# Interface chemistry of a nanobody designed against a YdhG-like domain-containing protein

The target is a YdhG-like domain-containing protein from the Terrabacteria group.

Target sequence: MMAASQITLSEQLKNVPTNVRPTVKAAIKTVKKAAPKADEITYRSGPPRSSSAMWKLVRYSVGGANVVGVGTFTNHSTLFFYRGRELEDKSGLLQGTGKDSRYVTLRGPADAEQPAVKRLVRQAFQLARG

Starting nanobody, numbered sequentially along its chain: EVQLVESGGGLVQPGGSLTLSCAASGSILSYLDHAWYRQAPGKKRELVAGIEKFAPPIYMDSVKGRFTISRDNAKNSVYLQMNSLRAEDTAVYYCAAETFVDDDHFSEYWGQGTLVTVSS

Co-folded model of the target and the binder:
Amino acid sequence: MMAASQITLSEQLKNVPTNVRPTVKAAIKTVKKAAPKADEITYRSGPPRSSSAMWKLVRYSVGGANVVGVGTFTNHSTLFFYRGRELEDKSGLLQGTGKDSRYVTLRGPADAEQPAVKRLVRQAFQLARG
Amino acid sequence: EVQLVESGGGLVQPGGSLTLSCAASGSILSYLDHAWYRQAPGKKRELVAGIEKFAPPIYMDSVKGRFTISRDNAKNSVYLQMNSLRAEDTAVYYCAAETFVDDDHFSEYWGQGTLVTVSS
């Protein structure tokens, strides 16, 4: 069945492995609490064949500018920040070598709920609003 | 590192057609997810169409049936065929791409834009 235009975030989440699904859901909840008006854009692809490739699940944008997304690997999940280089990161959570982007590794739902992660997410949306 | 260059914009009458091209150059071209965005004067930028590596294309509602996004991997290019153009399609169109290989290579890239004007 190839009706990709009908895949919702909820349907994508059913395909996420059960060991990381709670972490993904917690990350989504953290983002939506910080920016309830953000546009939610669901990726349509299934899991990548390579275990080293991130399965991108959803991203959130304001005014057509992408702000933050949620992805997963087999044994951990990520929040990826499009303008992560510009975020204040006192706790040292941001990783990555991209020009502008950074990510936070989430090893369980509690990681997605920690105050430092919530602050990064709020900052990212404040940055997008000007 | 990836660079994107759009072309194909111009002036066209309502009902006309244009093909926009987005040529990608760099090191991780076969793993890019692409999109076209547009921004009209005084309006926010909006997602027009997207083409992920392993999924069928998506379109905003107002362009469905009129616009087609496609990919030619041999030319490292993405296209937006725009048919039945309307005045409200007037905008600067931007090609965008992001990687999906791993955390260290997650990046978003943007072209500089190409202007499409639909006017009688």

All structures here are computed, so every effect on binding is a prediction rather than a measurement.

## Contacts from CDR2 and CDR3

The first variant makes the change E52→A in the binder's CDR2. The glutamate lies against target Y43 and R44 and hydrogen-bonds to the backbone of R44 and S45, as well as to the S45 side chain. The variant is predicted to bind far worse than the starting design, which is retained. No reliable placement on the target emerges, probably because a methyl group cannot replace the carboxylate's hydrogen bonds.

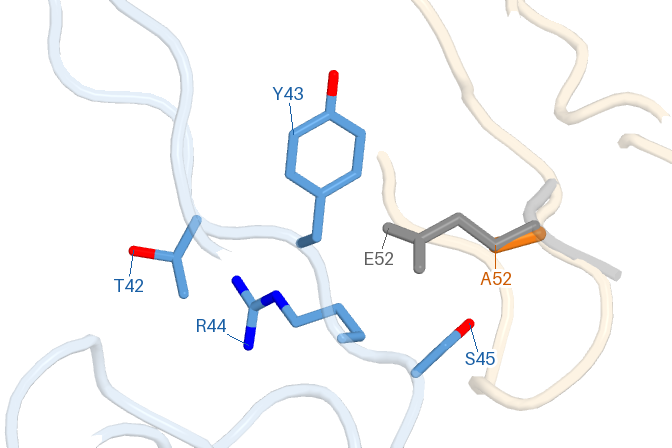
Binder E52→A, laid onto the earlier design's pose near target Y43, R44 and S45, with the old side chain gray, the new one orange and target residues blue. Each close-up shows one of several predicted models, with close polar atoms joined by dashes; some don't hold up in repeat predictions, and the text doesn't count them.

The next variant combines D102→S and F106→K in CDR3. Binder D102 only grazes target S52, whereas F106 rests on target K56, F80, Y82 and S101 and makes a backbone hydrogen bond to S101. By the score, the pair is far inferior and is discarded. The binding mode becomes uncertain. Replacing an aromatic ring with a positive charge beside target K56 is the likelier cause, although the changes are not separated.

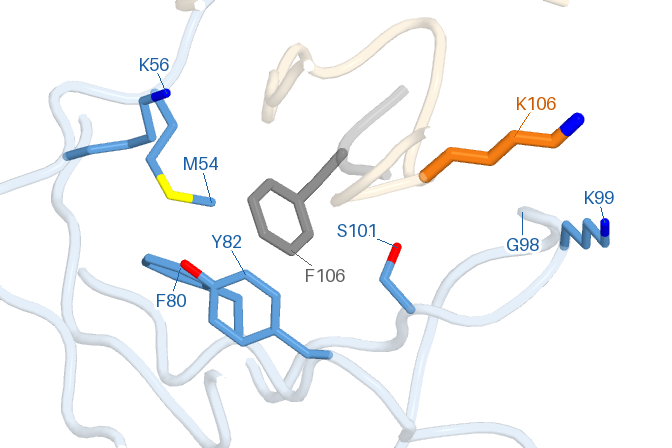
Binder F106→K with target K56, F80, Y82 and S101.

## The middle of CDR3

The change F100→S removes a binder ring that only brushes target A53 and M54. This variant is a better predicted binder and becomes the best design so far. Serine makes only marginal contact with target K56, so the contacts do not explain the gain; a smaller residue may let the loop settle more easily.

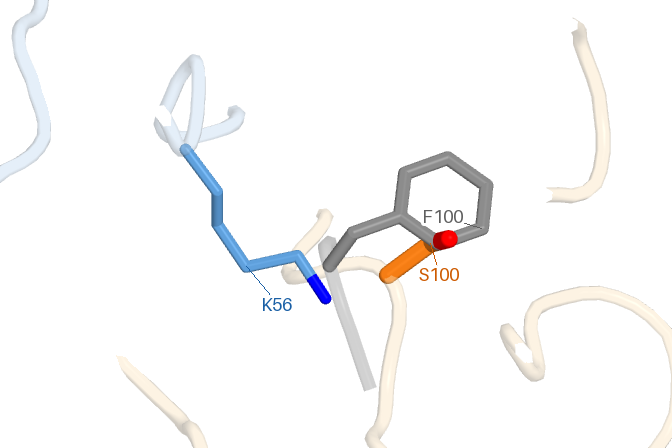
Binder F100→S beside target K56.

On that background, D104→V replaces an aspartate lying against target Y103. Predicted binding is about the same, and the change is not adopted. Valine finds no lasting partner, which suggests that the aspartate's contact contributes little in this version of the loop.

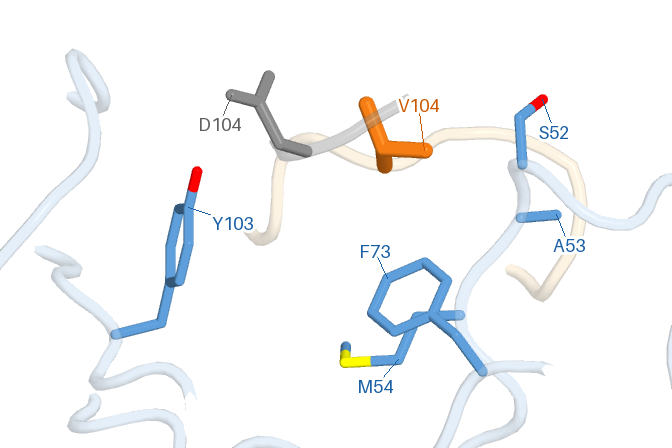
Binder D104→V with target M54, F73 and Y103.

Next, I58→A in CDR2 is paired with D103→I in CDR3. Binder I58 leans on target R44, while D103 scarcely reaches target M54 and F73. The result is superior by the score, and both changes are carried forward. A58 still meets R44, and I103 nestles among target M54, F73, F80 and Y103. Binder V101 gains contact with target P48 and A53, and binder D104 bonds backbone to backbone with target T97. Binder E98 loses a salt bridge to target R59, and binder F106 leaves target K56. Matching a hydrophobic patch with a hydrophobic side chain plausibly helps, but neither change can be credited alone.

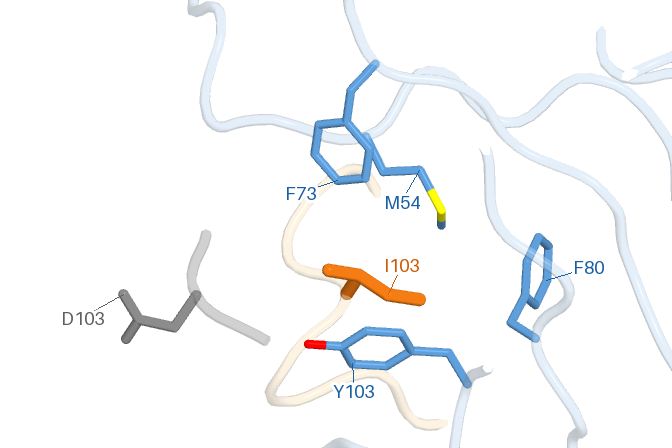
Binder D103→I among target M54, F73, F80 and Y103, with the old binder laid onto the new pose.

## Polar contacts of CDR2 and the CDR3 base

Another variant introduces E52→S and E108→L. Binder E52 holds its hydrogen bonds to target R44 and S45, while binder E108 hydrogen-bonds to target N66 and lies against Y82. Predicted binding is far worse than for the best design so far, so both glutamates stay. The complex cannot be modelled with confidence. Serine may, like alanine, be too short at position 52, which leaves the effect of the leucine unknown.

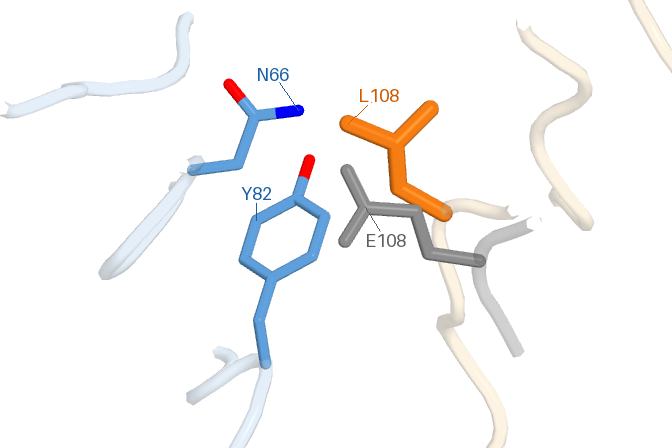
Binder E108→L, laid onto the earlier design's pose beside target N66 and Y82.

The changes T99→A and E108→R are then made together. Binder T99 forms a backbone hydrogen bond with target K56, and binder E108 again contacts target N66 and Y82. This is a far poorer predicted binder, and neither change is kept. It has no well-defined position on the target. Charge reversal at 108 may suit this lysine- and arginine-bearing face badly, but losing the threonine could also disturb the loop.

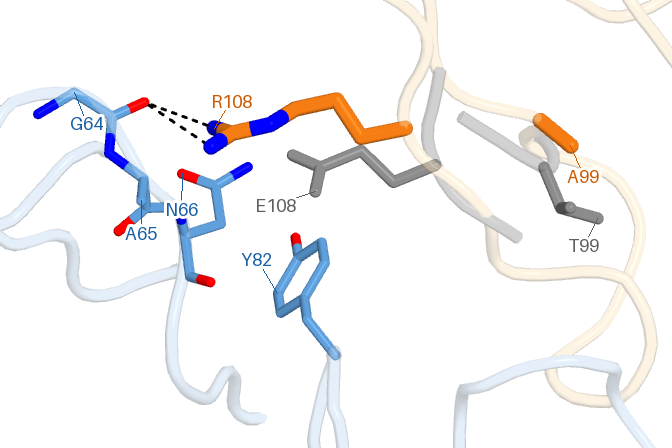
Binder E108→R and T99→A with target G64, A65, N66 and Y82.

## CDR3 and the target's aromatic patch

With F106→D, a carboxylate replaces the binder ring that sits on target F80, Y82 and S101. The variant is predicted to bind worse and is set aside. The aspartate instead contacts the target loop from G98 to S101, hydrogen-bonding to its backbone but approaching the like charge of target D100. The binder shifts, gaining interactions with target R44 and R59, while its D33 loses a salt bridge to target K56 and its V101 leaves target P48 and A53. The new polar contacts apparently fail to repay the lost aromatic packing.

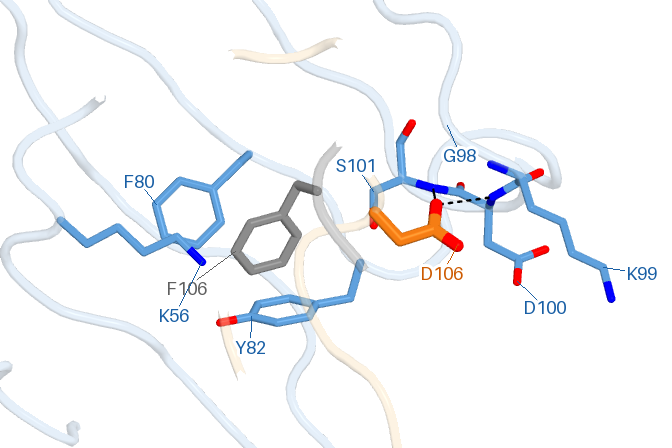
Binder F106→D with target F80, Y82 and the G98 to S101 loop.

The change D104→V returns, now in a binder carrying A58 and I103. Here the aspartate lies against and hydrogen-bonds to target Y103, while its backbone pairs with target T97 and G98. The variant is predicted to bind better and becomes the best design so far. Valine keeps the backbone pairing but gives up Y103, and binder F106 loses its backbone hydrogen bond to target S101. These losses do not explain the gain. Valine may favor the extended backbone that pairs with the target, a pairing absent when the change was first tried.

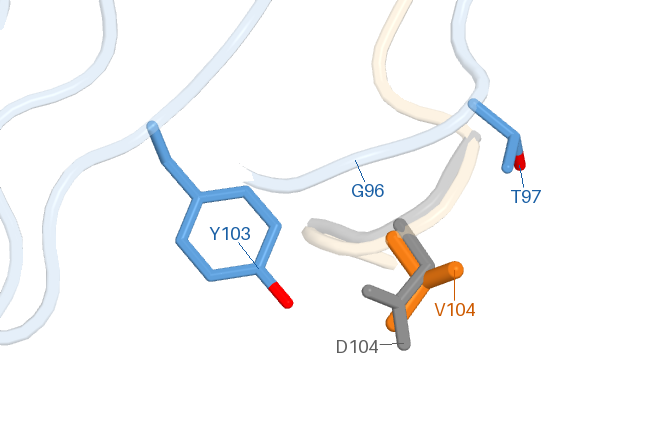
Binder D104→V near target G96, T97 and Y103.

The following variant joins I103→T with F106→D. Binder I103 contacts target M54, F73, F80 and Y103, and binder F106 contacts target F80, Y82 and S101. The combination is far inferior by the score and is dropped. Threonine retains only F73 and Y103, and the aspartate again lies near target D100. In the shifted pose, binder E1, D33 and K44 lose salt bridges to target K99, K56 and D39, respectively, although contacts form with target R44 and R59. Reduced nonpolar coverage of the patch is a likely cause.

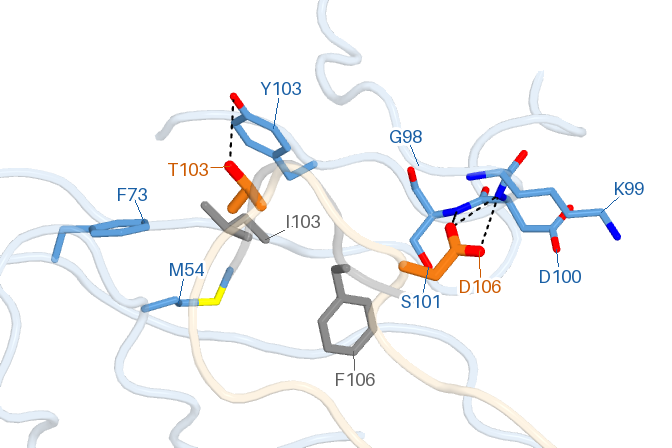
Binder F106→D and I103→T with target M54, F73, Y103 and the G98 to S101 loop.

## The surfaces around target R44 and F80

In CDR2, I51→E alters a residue with no persistent target contact. Predicted binding is essentially unchanged, so isoleucine stays. The glutamate just reaches target R44, which gains backbone hydrogen bonds from binder G50 and P56, while binder E1 loses its salt bridge to target K99. These differences may be minor or may cancel.

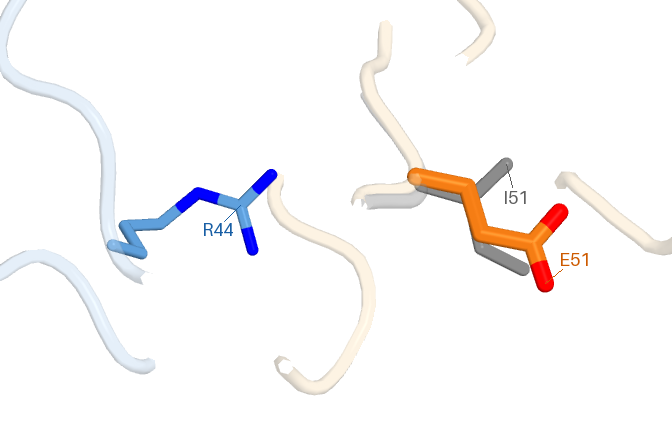
Binder I51→E beside target R44.

The change F106→D is next made alone in the V104-containing binder, again removing the ring from target F80, Y82 and S101. The variant is a far poorer predicted binder, and phenylalanine is retained. The aspartate once more bonds to the backbone around target D100, close to its negative charge. The binder moves, touching target M2, while its E1, E98 and V101 lose contacts with target K99, Y82 and A53, respectively. This change thus suffices for a large predicted loss, leaving the cost of I103→T unresolved.

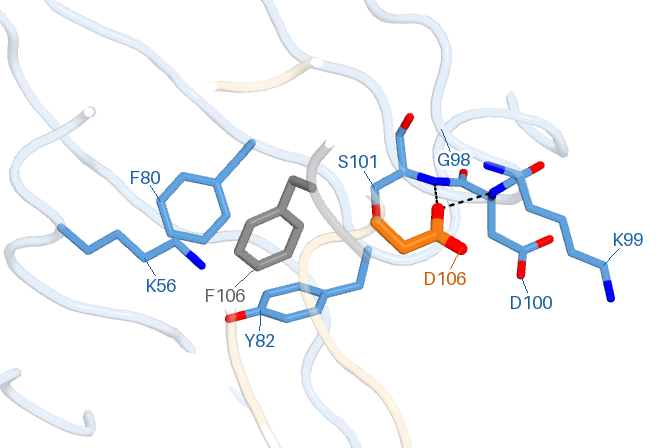
Binder F106→D with target K56, F80, Y82 and D100.

At binder position 56, P56→W replaces a proline that only skims target A4 and R44. The variant is neither superior nor inferior by the score and is not kept. Tryptophan merely grazes R44, so its large ring seems to find no pocket.

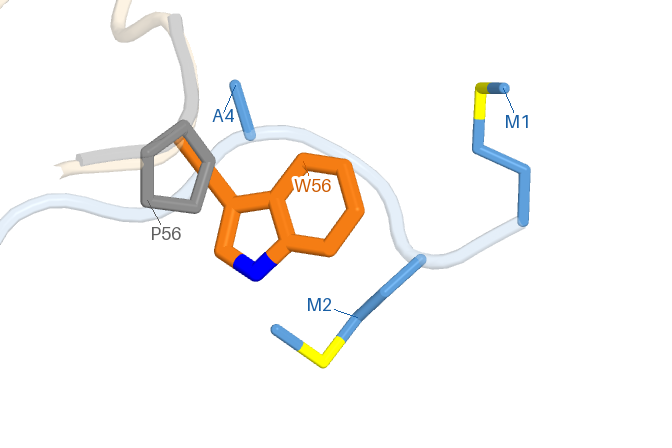
Binder P56→W with target M1, M2 and A4.

The change P56→S puts a small polar residue at the same lightly engaged site. Predicted binding stays about level, and proline remains. Serine hydrogen-bonds to target R44 through both backbone and side chain, binder K64 reaches target S5, and binder F106 regains its bond to target S101. Such bonds may yield little because they replace bonds to water.

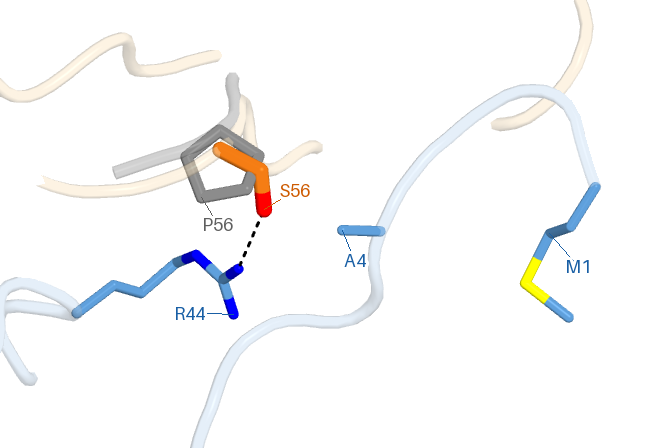
Binder P56→S with target M1, A4 and R44.

With A58→Y, a large ring replaces the binder methyl group resting on target R44. The variant is predicted to bind about as well as the best design so far, which stands. Tyrosine also lies against R44, and binder F54 gains contact with target S45. Isoleucine, alanine and tyrosine all reach R44, suggesting that size matters little here.

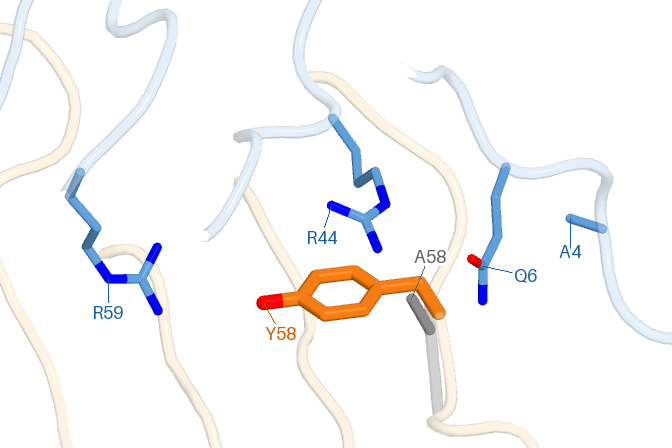
Binder A58→Y with target A4, Q6, R44 and R59.

## The interface as a whole

The best design overall carries I58→A, F100→S, D103→I and D104→V. It is predicted to bind far better than the starting nanobody, and its interface is modelled with confidence.

Final sequence: EVQLVESGGGLVQPGGSLTLSCAASGSILSYLDHAWYRQAPGKKRELVAGIEKFAPPAYMDSVKGRFTISRDNAKNSVYLQMNSLRAEDTAVYYCAAETSVDIVHFSEYWGQGTLVTVSS

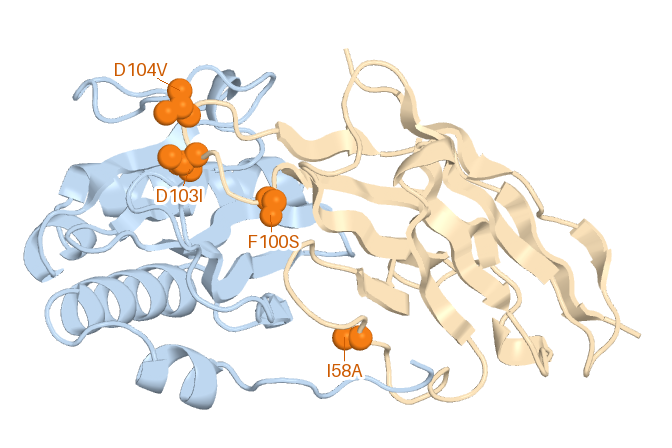
The final complex, with the target pale blue, the binder pale orange and side chains that differ from the start as orange spheres.

The predictions favor a CDR3 that covers target M54, F73, F80, Y82 and Y103 with nonpolar side chains. The evidence is strongest for phenylalanine at binder position 106, while support for isoleucine at 103 comes from paired changes. Serine is preferred to phenylalanine at 100, and valine suits 104 once its backbone pairs with target T97 and G98.

Around this core, the predictions favor keeping binder E52 hydrogen-bonded to target R44 and S45. Binder D33 and E98 form salt bridges with target K56, and binder E108 bonds to target N66, so acidic residues appear suitable there, although D33 and E98 are never varied and E108 never alone. The changes to avoid are shortening E52 and placing a charge at 106, even one that adds hydrogen bonds. Extra bulk or polar contacts at binder positions 51, 56 and 58 are tolerated in the variants tried but bring no predicted gain.